# Fitting a helical minibinder to a surface of rings and charges

How does a small protein hold on to a surface that is greasy and charged at once? Our target, a cyclic phosphodiesterase-like protein from Kiritimatiellota, offers a site made mostly of loops, where tryptophans lie among lysines, arginines and acidic residues. Covering the rings can release water, but covering a charge without giving it a partner is costly.

The target sequence: MKPFAYSIWLMPCAEQRTELEQIIRELSVRCRAPLFIPHTTLCSGIWSKSEEDLRDAFERLAAQTAPVELDVRGIDWTDHWNSFFFLRLRGAEDLFQRAASCIERSHLSEVGSHLSLLYRFNPEGLDREALRQELVGRLPPCIRFDSVALVRPLTGLWEDVDQWKILLSADLTG

The starting binder, 66 residues long: NRRRRELRERHLRIIDELADILDELEAQKDASSDPAERARLQAQIDAVYDQYDIEQNAHMEAFMAA

Backbone model:
Amino acid sequence: MKPFAYSIWLMPCAEQRTELEQIIRELSVRCRAPLFIPHTTLCSGIWSKSEEDLRDAFERLAAQTAPVELDVRGIDWTDHWNSFFFLRLRGAEDLFQRAASCIERSHLSEVGSHLSLLYRFNPEGLDREALRQELVGRLPPCIRFDSVALVRPLTGLWEDVDQWKILLSADLTG
Amino acid sequence: NRRRRELRERHLRIIDELADILDELEAQKDASSDPAERARLQAQIDAVYDQYDIEQNAHMEAFMAA
């Protein structure tokens, strides 16, 4: 039985999700990169053979966590494939640490809290500073996250991110 | 695009091989009642999951460079 690397995503509230989806769609078309759902990864790399093994921990996490607001500190980037062009976020550090301690084999992001806008698929000729300048007036000062999702990759490969499945979703009620 | 397709096929073969190793180790652990043997087998299972992480990262680096 093949395991998958599950992720737990913080999901923006509905109004802000719509705005972020528009930005991601525009960049996806322009830069020939896959579309994906706006999210901030709470933890990832959670190898498991089924979502059933993770359900109790996921539900406890959602029940113990209130909605959070993370400050938007601007657009940043690295040349790493999974942190190519993103909103840098600040806040709720205790939540990220608690999730990592509660979910076995999970990983924290090396760049810290972020919300990706574009993944590195076709970087040739791309001017990220110009893109940042185009977007600066459209960024909210903060993003409210009011739910979490348990996500399974289709094949475990990020080139398939447009086909990843949300298997469980829960409001943050804590 | 041809190179990315080749990398994808290679990755999927490696993942299938790791899954077979994992299934065998888990079967051995499930059949054992010796705590020391179970702990040793769990360490080997953990090492296989480390290989999944290594392979996924190596694949994505190669895929993005292609």

Everything said here about structure and binding comes from calculation, with no experiment behind it. The binder presents two helices. Helix 1 reaches the target's N-terminus, K49 and the loop holding E159, while helix 2 runs past the target's W47 and W81. We compare each candidate with the running best, from which it is made.

## Helix 2 and the target's tryptophans

We begin with D53->W. The binder's aspartate hydrogen-bonds to the target's W47 and H107 and rests against W47. This candidate is a better predicted binder and becomes the running best. The new tryptophan lies against the target's G45, H107 and W158. Glycine has no side chain, so it plausibly leaves room for a broad ring, whose burial may outweigh the lost hydrogen bonds.

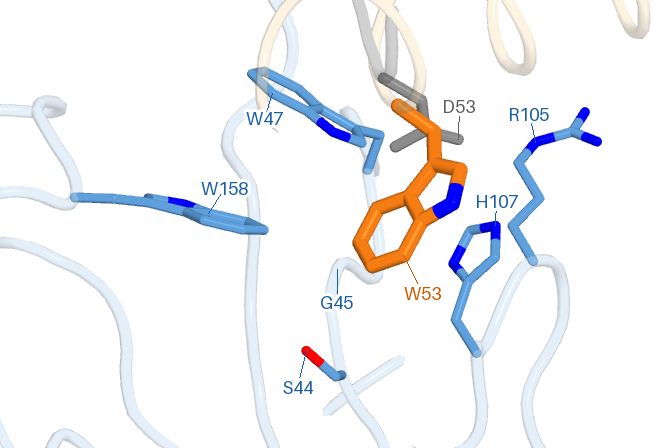
D53->W, with the old side chain in gray, the new one in orange, and target residues including G45, W47, H107 and W158 in blue. Dashes in these pictures mark polar contacts in a single prediction; the text follows the consensus of the predictions, so the two can differ.

Further along helix 2, E61->R replaces a glutamate that leans on the target's W81. The result is a poorer predicted binder. Arginine can stack on tryptophan, but this one only grazes the ring, so it may reverse the local charge for little in return.

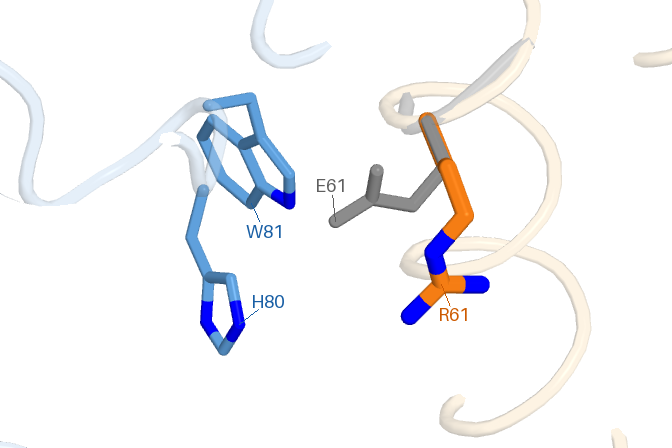
E61->R beside the target's H80 and W81.

## Charges at the edge of the site

D46->R changes a helix 2 aspartate that forms a salt bridge with the target's R105. We get a poorer predicted binder. The arginine finds no lasting partner, and the binder's L22 and D23 lose touch with the target's K49. Trading attraction to R105 for a like charge is the probable cost.

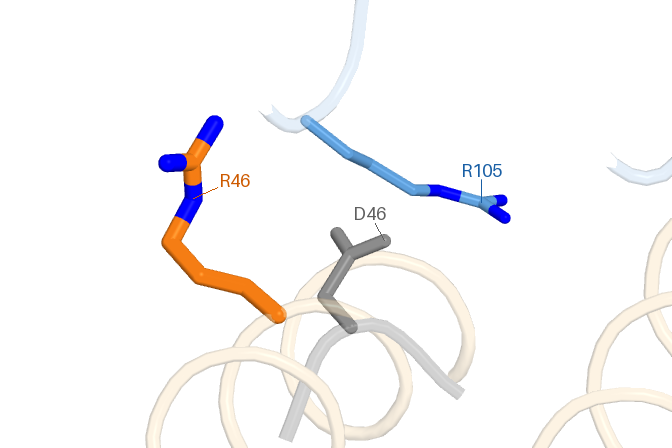
D46->R near the target's R105.

On helix 1, D23->E lengthens an acid that pairs with the target's K49. This is a much poorer predicted binder. The glutamate merely brushes the target's M1, and the binder settles in a different position: its D30 now pairs with K49, while its Y49 and Y52 leave the target's P3. Since the charge is unchanged, reach and geometry seem to matter.

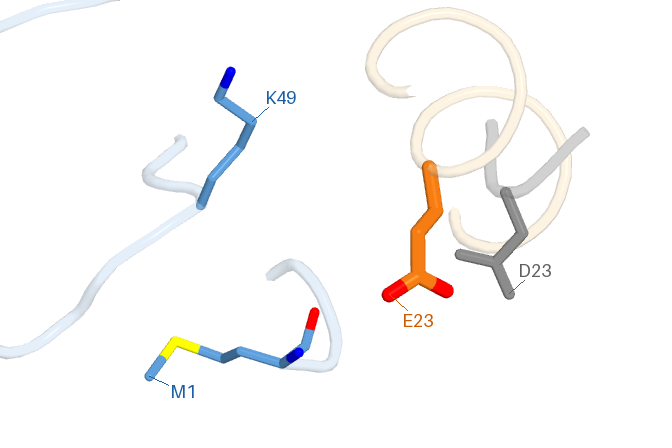
D23->E with the target's M1 and K49.

## Around the target's W47

Q56->I alters a helix 2 glutamine that sits against the target's W47 and W158. The candidate is a much poorer predicted binder, and it cannot be placed on the target with confidence. We have no reliable contacts to read, but isoleucine, branched near the backbone, may not fit where a slender, polar side chain does.

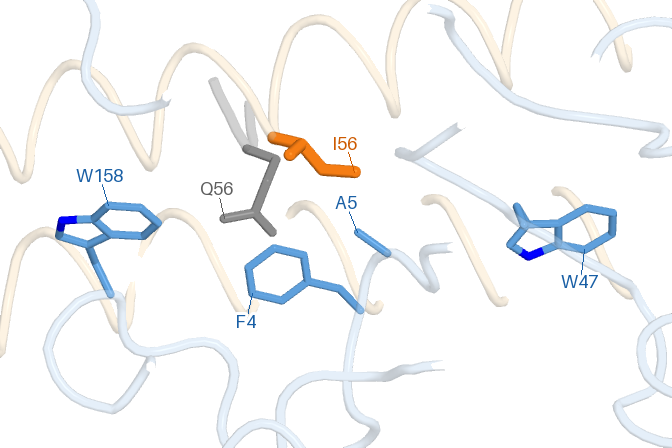
Q56->I among the target's F4, A5, W47 and W158.

One turn back, the binder's tyrosine covers the target's P3 and W47, and the mutation is Y52->V. It yields a much poorer predicted binder. Valine still meets W47 but misses P3, and the binder's L22 and E26 let go of the target's K49. Aromatic rings stack well against proline, and valine is probably too small to span this patch.

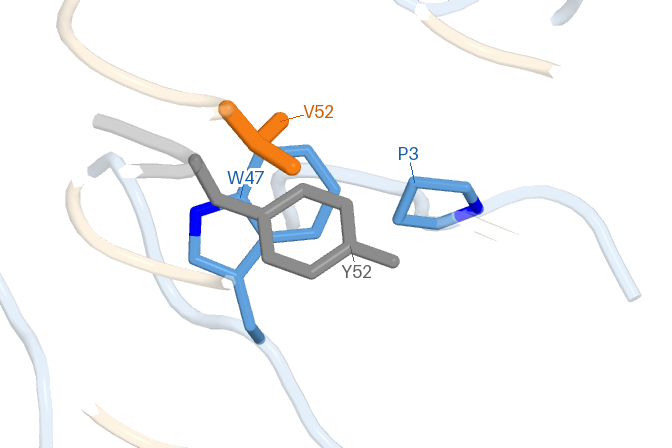
Y52->V next to the target's P3 and W47.

## The W81 end of the interface

We return to the binder's glutamate on the target's W81, this time with E61->D. Here we have a better predicted binder, and the aspartate is carried forward. It makes only slight contact with W81, while elsewhere the binder's W53 gains a hydrogen bond to the target's H107 and its H11 meets L157. Taken with the arginine result, this suggests that a short acid suits position 61, though the local contacts do not explain why.

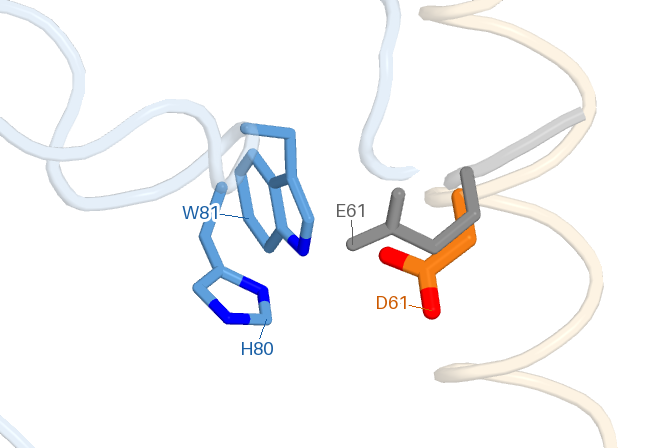
E61->D beside the target's H80 and W81.

Near the end of helix 2 comes M64->R. The methionine nestles against the target's W81, F121 and E159, and its backbone hydrogen-bonds to R120. A much poorer predicted binder results, with no dependable docked arrangement. Presumably a charged group sits badly between those rings, particularly so near the target's own arginine.

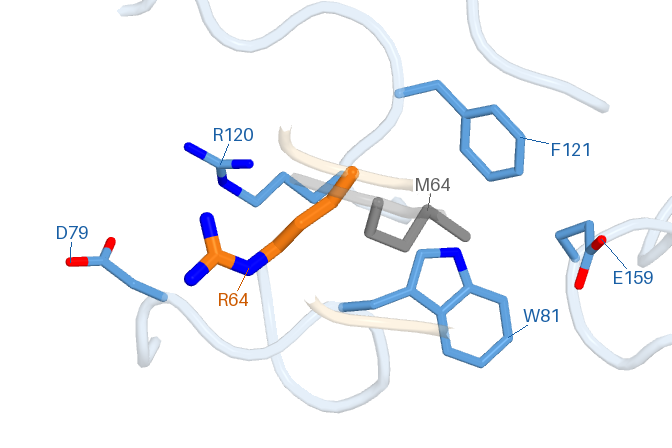
M64->R amid the target's D79, W81, R120, F121 and E159.

## The middle of helix 2

Next, two mutations arrive together, W53->Y/A58->N. The binder's tryptophan touches the target's G45 and H107 and hydrogen-bonds to the latter, while the alanine has no persistent contact. The pair makes a better predicted binder, and both join the running best. Tyrosine still covers G45 and H107, and N58 stays clear of the target. The binder's N57 now hydrogen-bonds to the target's W81, and its D61 rests on that residue and bonds to its backbone. Helix 2 may be seated more favorably, but we cannot credit either mutation alone.

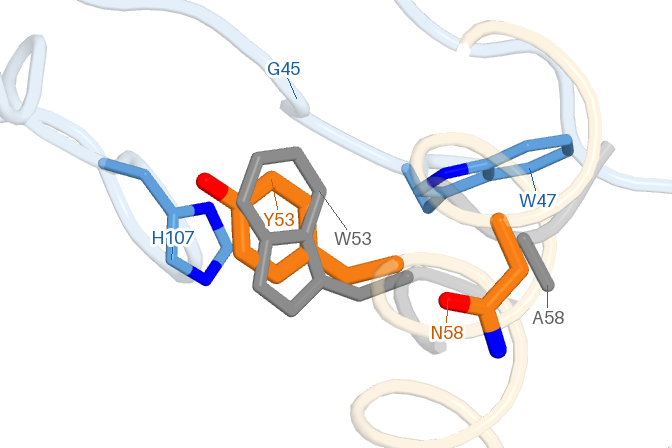
W53->Y/A58->N, shown with the target's G45, W47 and H107.

N57->V replaces the binder asparagine that has just formed that hydrogen bond to W81. This one is a much poorer predicted binder. Valine does not engage the target, and the binder also loses the salt bridge from D16 to the target's K2 and the hydrogen bond from Q56 to W47. The likely lesson is that a tryptophan neighbor can call for a polar partner as well as a greasy one.

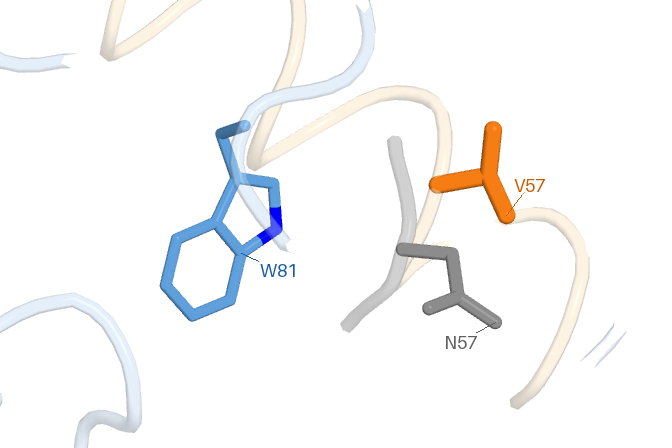
N57->V near the target's W81.

With M60->F, we change a binder methionine lodged against the target's W81, W158 and E159. The candidate is a poorer predicted binder. Phenylalanine reaches both tryptophans but not E159. The binder's N57 and D61 lose their hydrogen bonds to W81, as does its R4 to the backbone of F121. A rigid ring may push neighbors out of position where flexible methionine adapts.

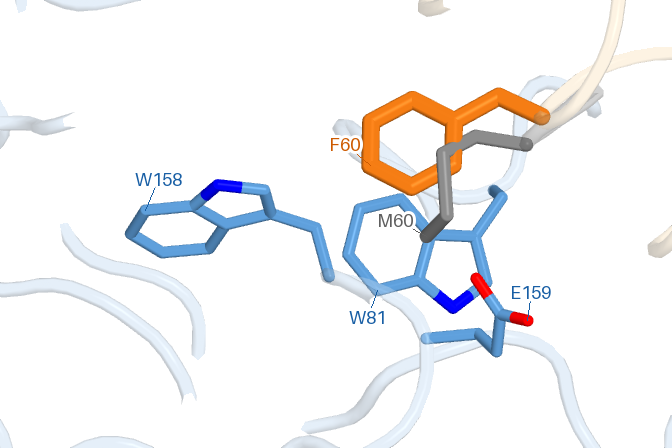
M60->F among the target's W81, W158 and E159.

## The acidic loop and the P3 patch

On helix 1, R8->Y replaces an arginine that forms salt bridges with the target's E159 and D160. The outcome is a much poorer predicted binder, for which no trustworthy complex emerges. Tyrosine can donate a hydrogen bond, but it has no positive charge, which these acids probably require.

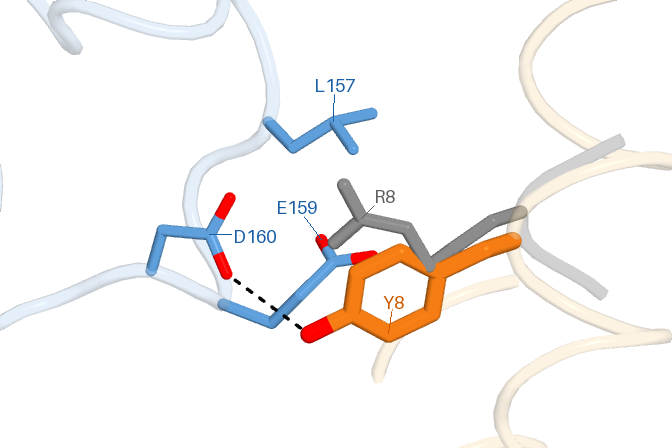
R8->Y by the target's L157, E159 and D160.

Y49->R/A65->K changes two sites on helix 2. The tyrosine lies against the target's P3, W47 and R105, and the alanine just skims R120. Together they give a much poorer predicted binder. The new arginine pairs with the target's E104 and touches R105 but abandons P3 and W47, while the lysine lies against R120. Lost ring packing and positive charges beside target arginines could each contribute, and this candidate cannot separate them.

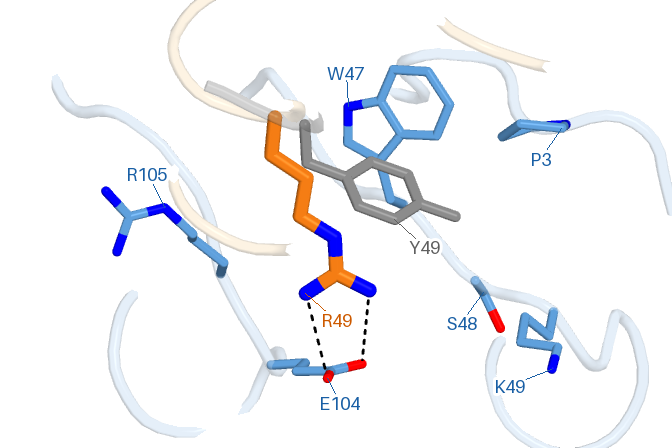
Y49->R with the target's P3, W47, K49, E104 and R105.

Back at the binder arginine paired with the target's E159 and D160, we try R8->L. It too is a much poorer predicted binder, and its position on the target is unresolved. Leucine favors helices and might suit the target's nearby L157, but it offers the acids nothing.

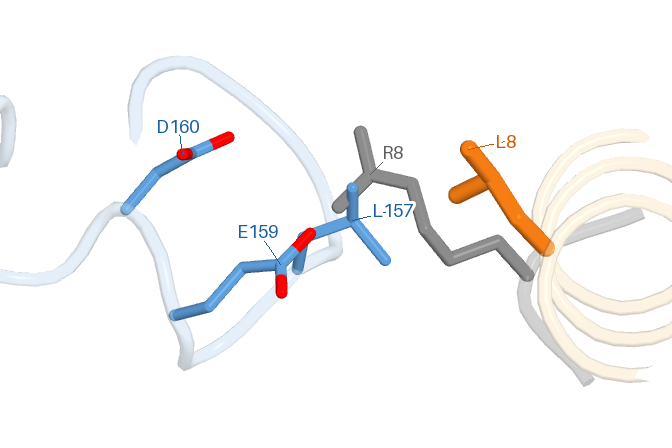
R8->L by the target's L157, E159 and D160.

R8->M puts a long, flexible side chain in place of those same salt bridges. Again we see a much poorer predicted binder without a credible binding mode. Aromatic, branched and flexible replacements fare alike, which points to arginine's charged tip as the feature that counts.

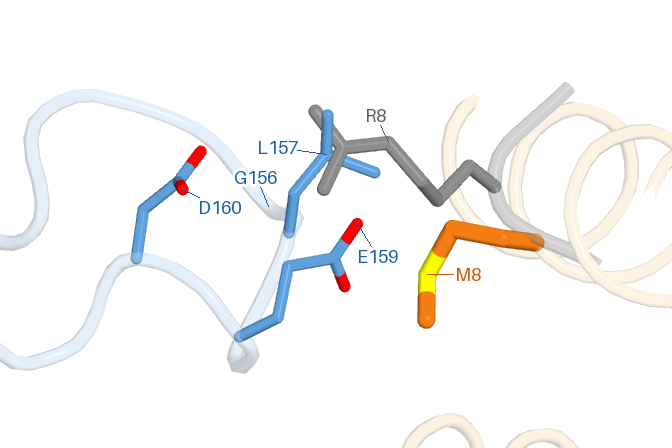
R8->M by the target's G156, L157, E159 and D160.

## Helix 1 and the target's N-terminus

In L12->M/D16->F, the binder's leucine has only a glancing contact with the target's L157, and its aspartate forms a salt bridge with K2. The combination is a much poorer predicted binder. Methionine does settle against L157, and phenylalanine against the target's M1. However, the K2 pairing is gone, the binder's L22 leaves P3 and K49, and its D23 leaves K49. The new hydrophobic contacts apparently fail to make up for this, though we cannot say which mutation is responsible.

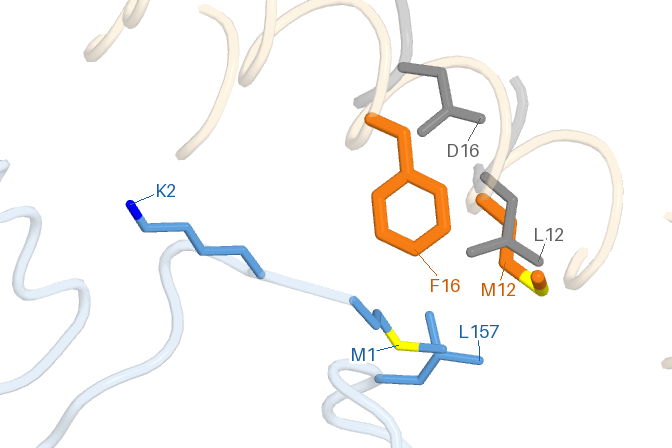
L12->M/D16->F with the target's M1, K2 and L157.

## Helix 2 against H107 and E159

Y53->F/H59->F removes polar groups from two binder rings. The tyrosine covers the target's G45 and H107, while the histidine touches and hydrogen-bonds to E159. This candidate is about as good a predicted binder as the running best, which we keep. Each phenylalanine holds its predecessor's packing, although the hydrogen bond to E159 is lost, along with the one from the binder's Q56 to the target's W47. Ring shape may matter most at both positions, unless opposing effects cancel.

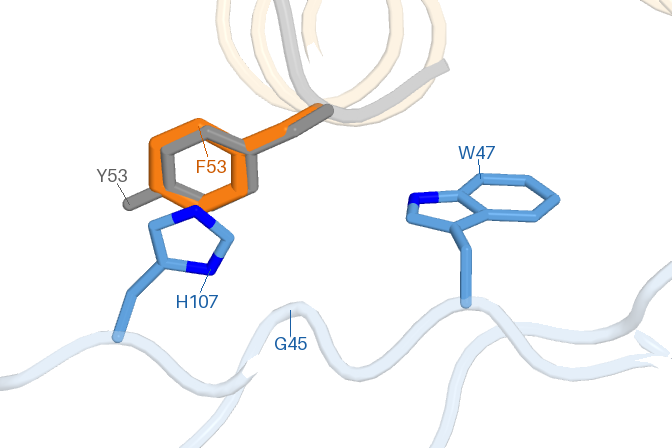
Y53->F with the target's G45, W47 and H107.

H59->K exchanges that same binder histidine on the target's E159 for a lysine. We find a much poorer predicted binder. Despite its complementary charge, the lysine forms no stable contact, and the binder's L22, Y49 and Y52 all come away from the target's P3. As phenylalanine is tolerated in the previous pair, this position seems to prefer a ring to a flexible cation.

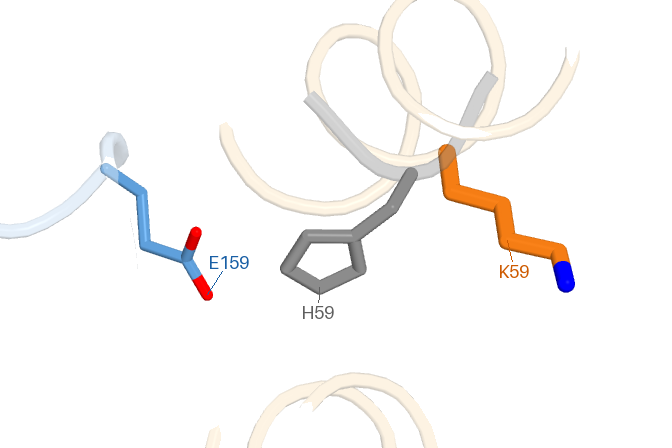
H59->K near the target's E159.

## What this target wants

The best design overall carries D53->Y/A58->N/E61->D relative to the start. It is a much better predicted binder than the starting design, and its interface is modelled with confidence.

Its sequence: NRRRRELRERHLRIIDELADILDELEAQKDASSDPAERARLQAQIDAVYDQYYIEQNNHMDAFMAA

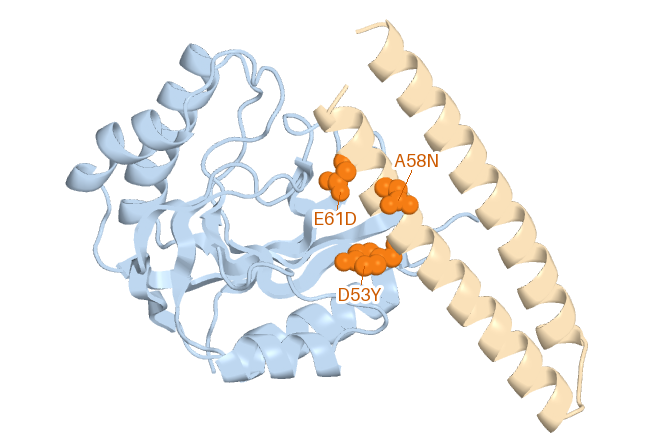
The final complex, with the target in pale blue, the binder in pale orange, and side chains that differ from the start as orange spheres.

The predictions favor a band of rings along binder helix 2: tyrosines at 49 and 52 over the target's P3 and W47, an aromatic at 53 over G45 and H107, and a ring at 59 against E159. The evidence for position 49 comes only from a paired change. Around the target's tryptophans, they favor flexible methionines at binder positions 60 and 64, polar amides at 56 and 57, and a short acid at 61.

They also favor precisely placed charges around that core. Binder R8 faces the target's E159 and D160, binder D23 meets K49, and binder D46 meets R105. In the final model, the binder's D16 and E26 add pairings with K2 and K49, though neither is tested alone.

The predictions argue against neutralizing position 8, lengthening the acid at 23, shrinking the ring at 52, putting branched hydrophobes at 56 or 57, or placing a rigid ring at 60. Added positive charge on helix 2 gives a poorer predicted binder every time it is tried, even beside a target acid.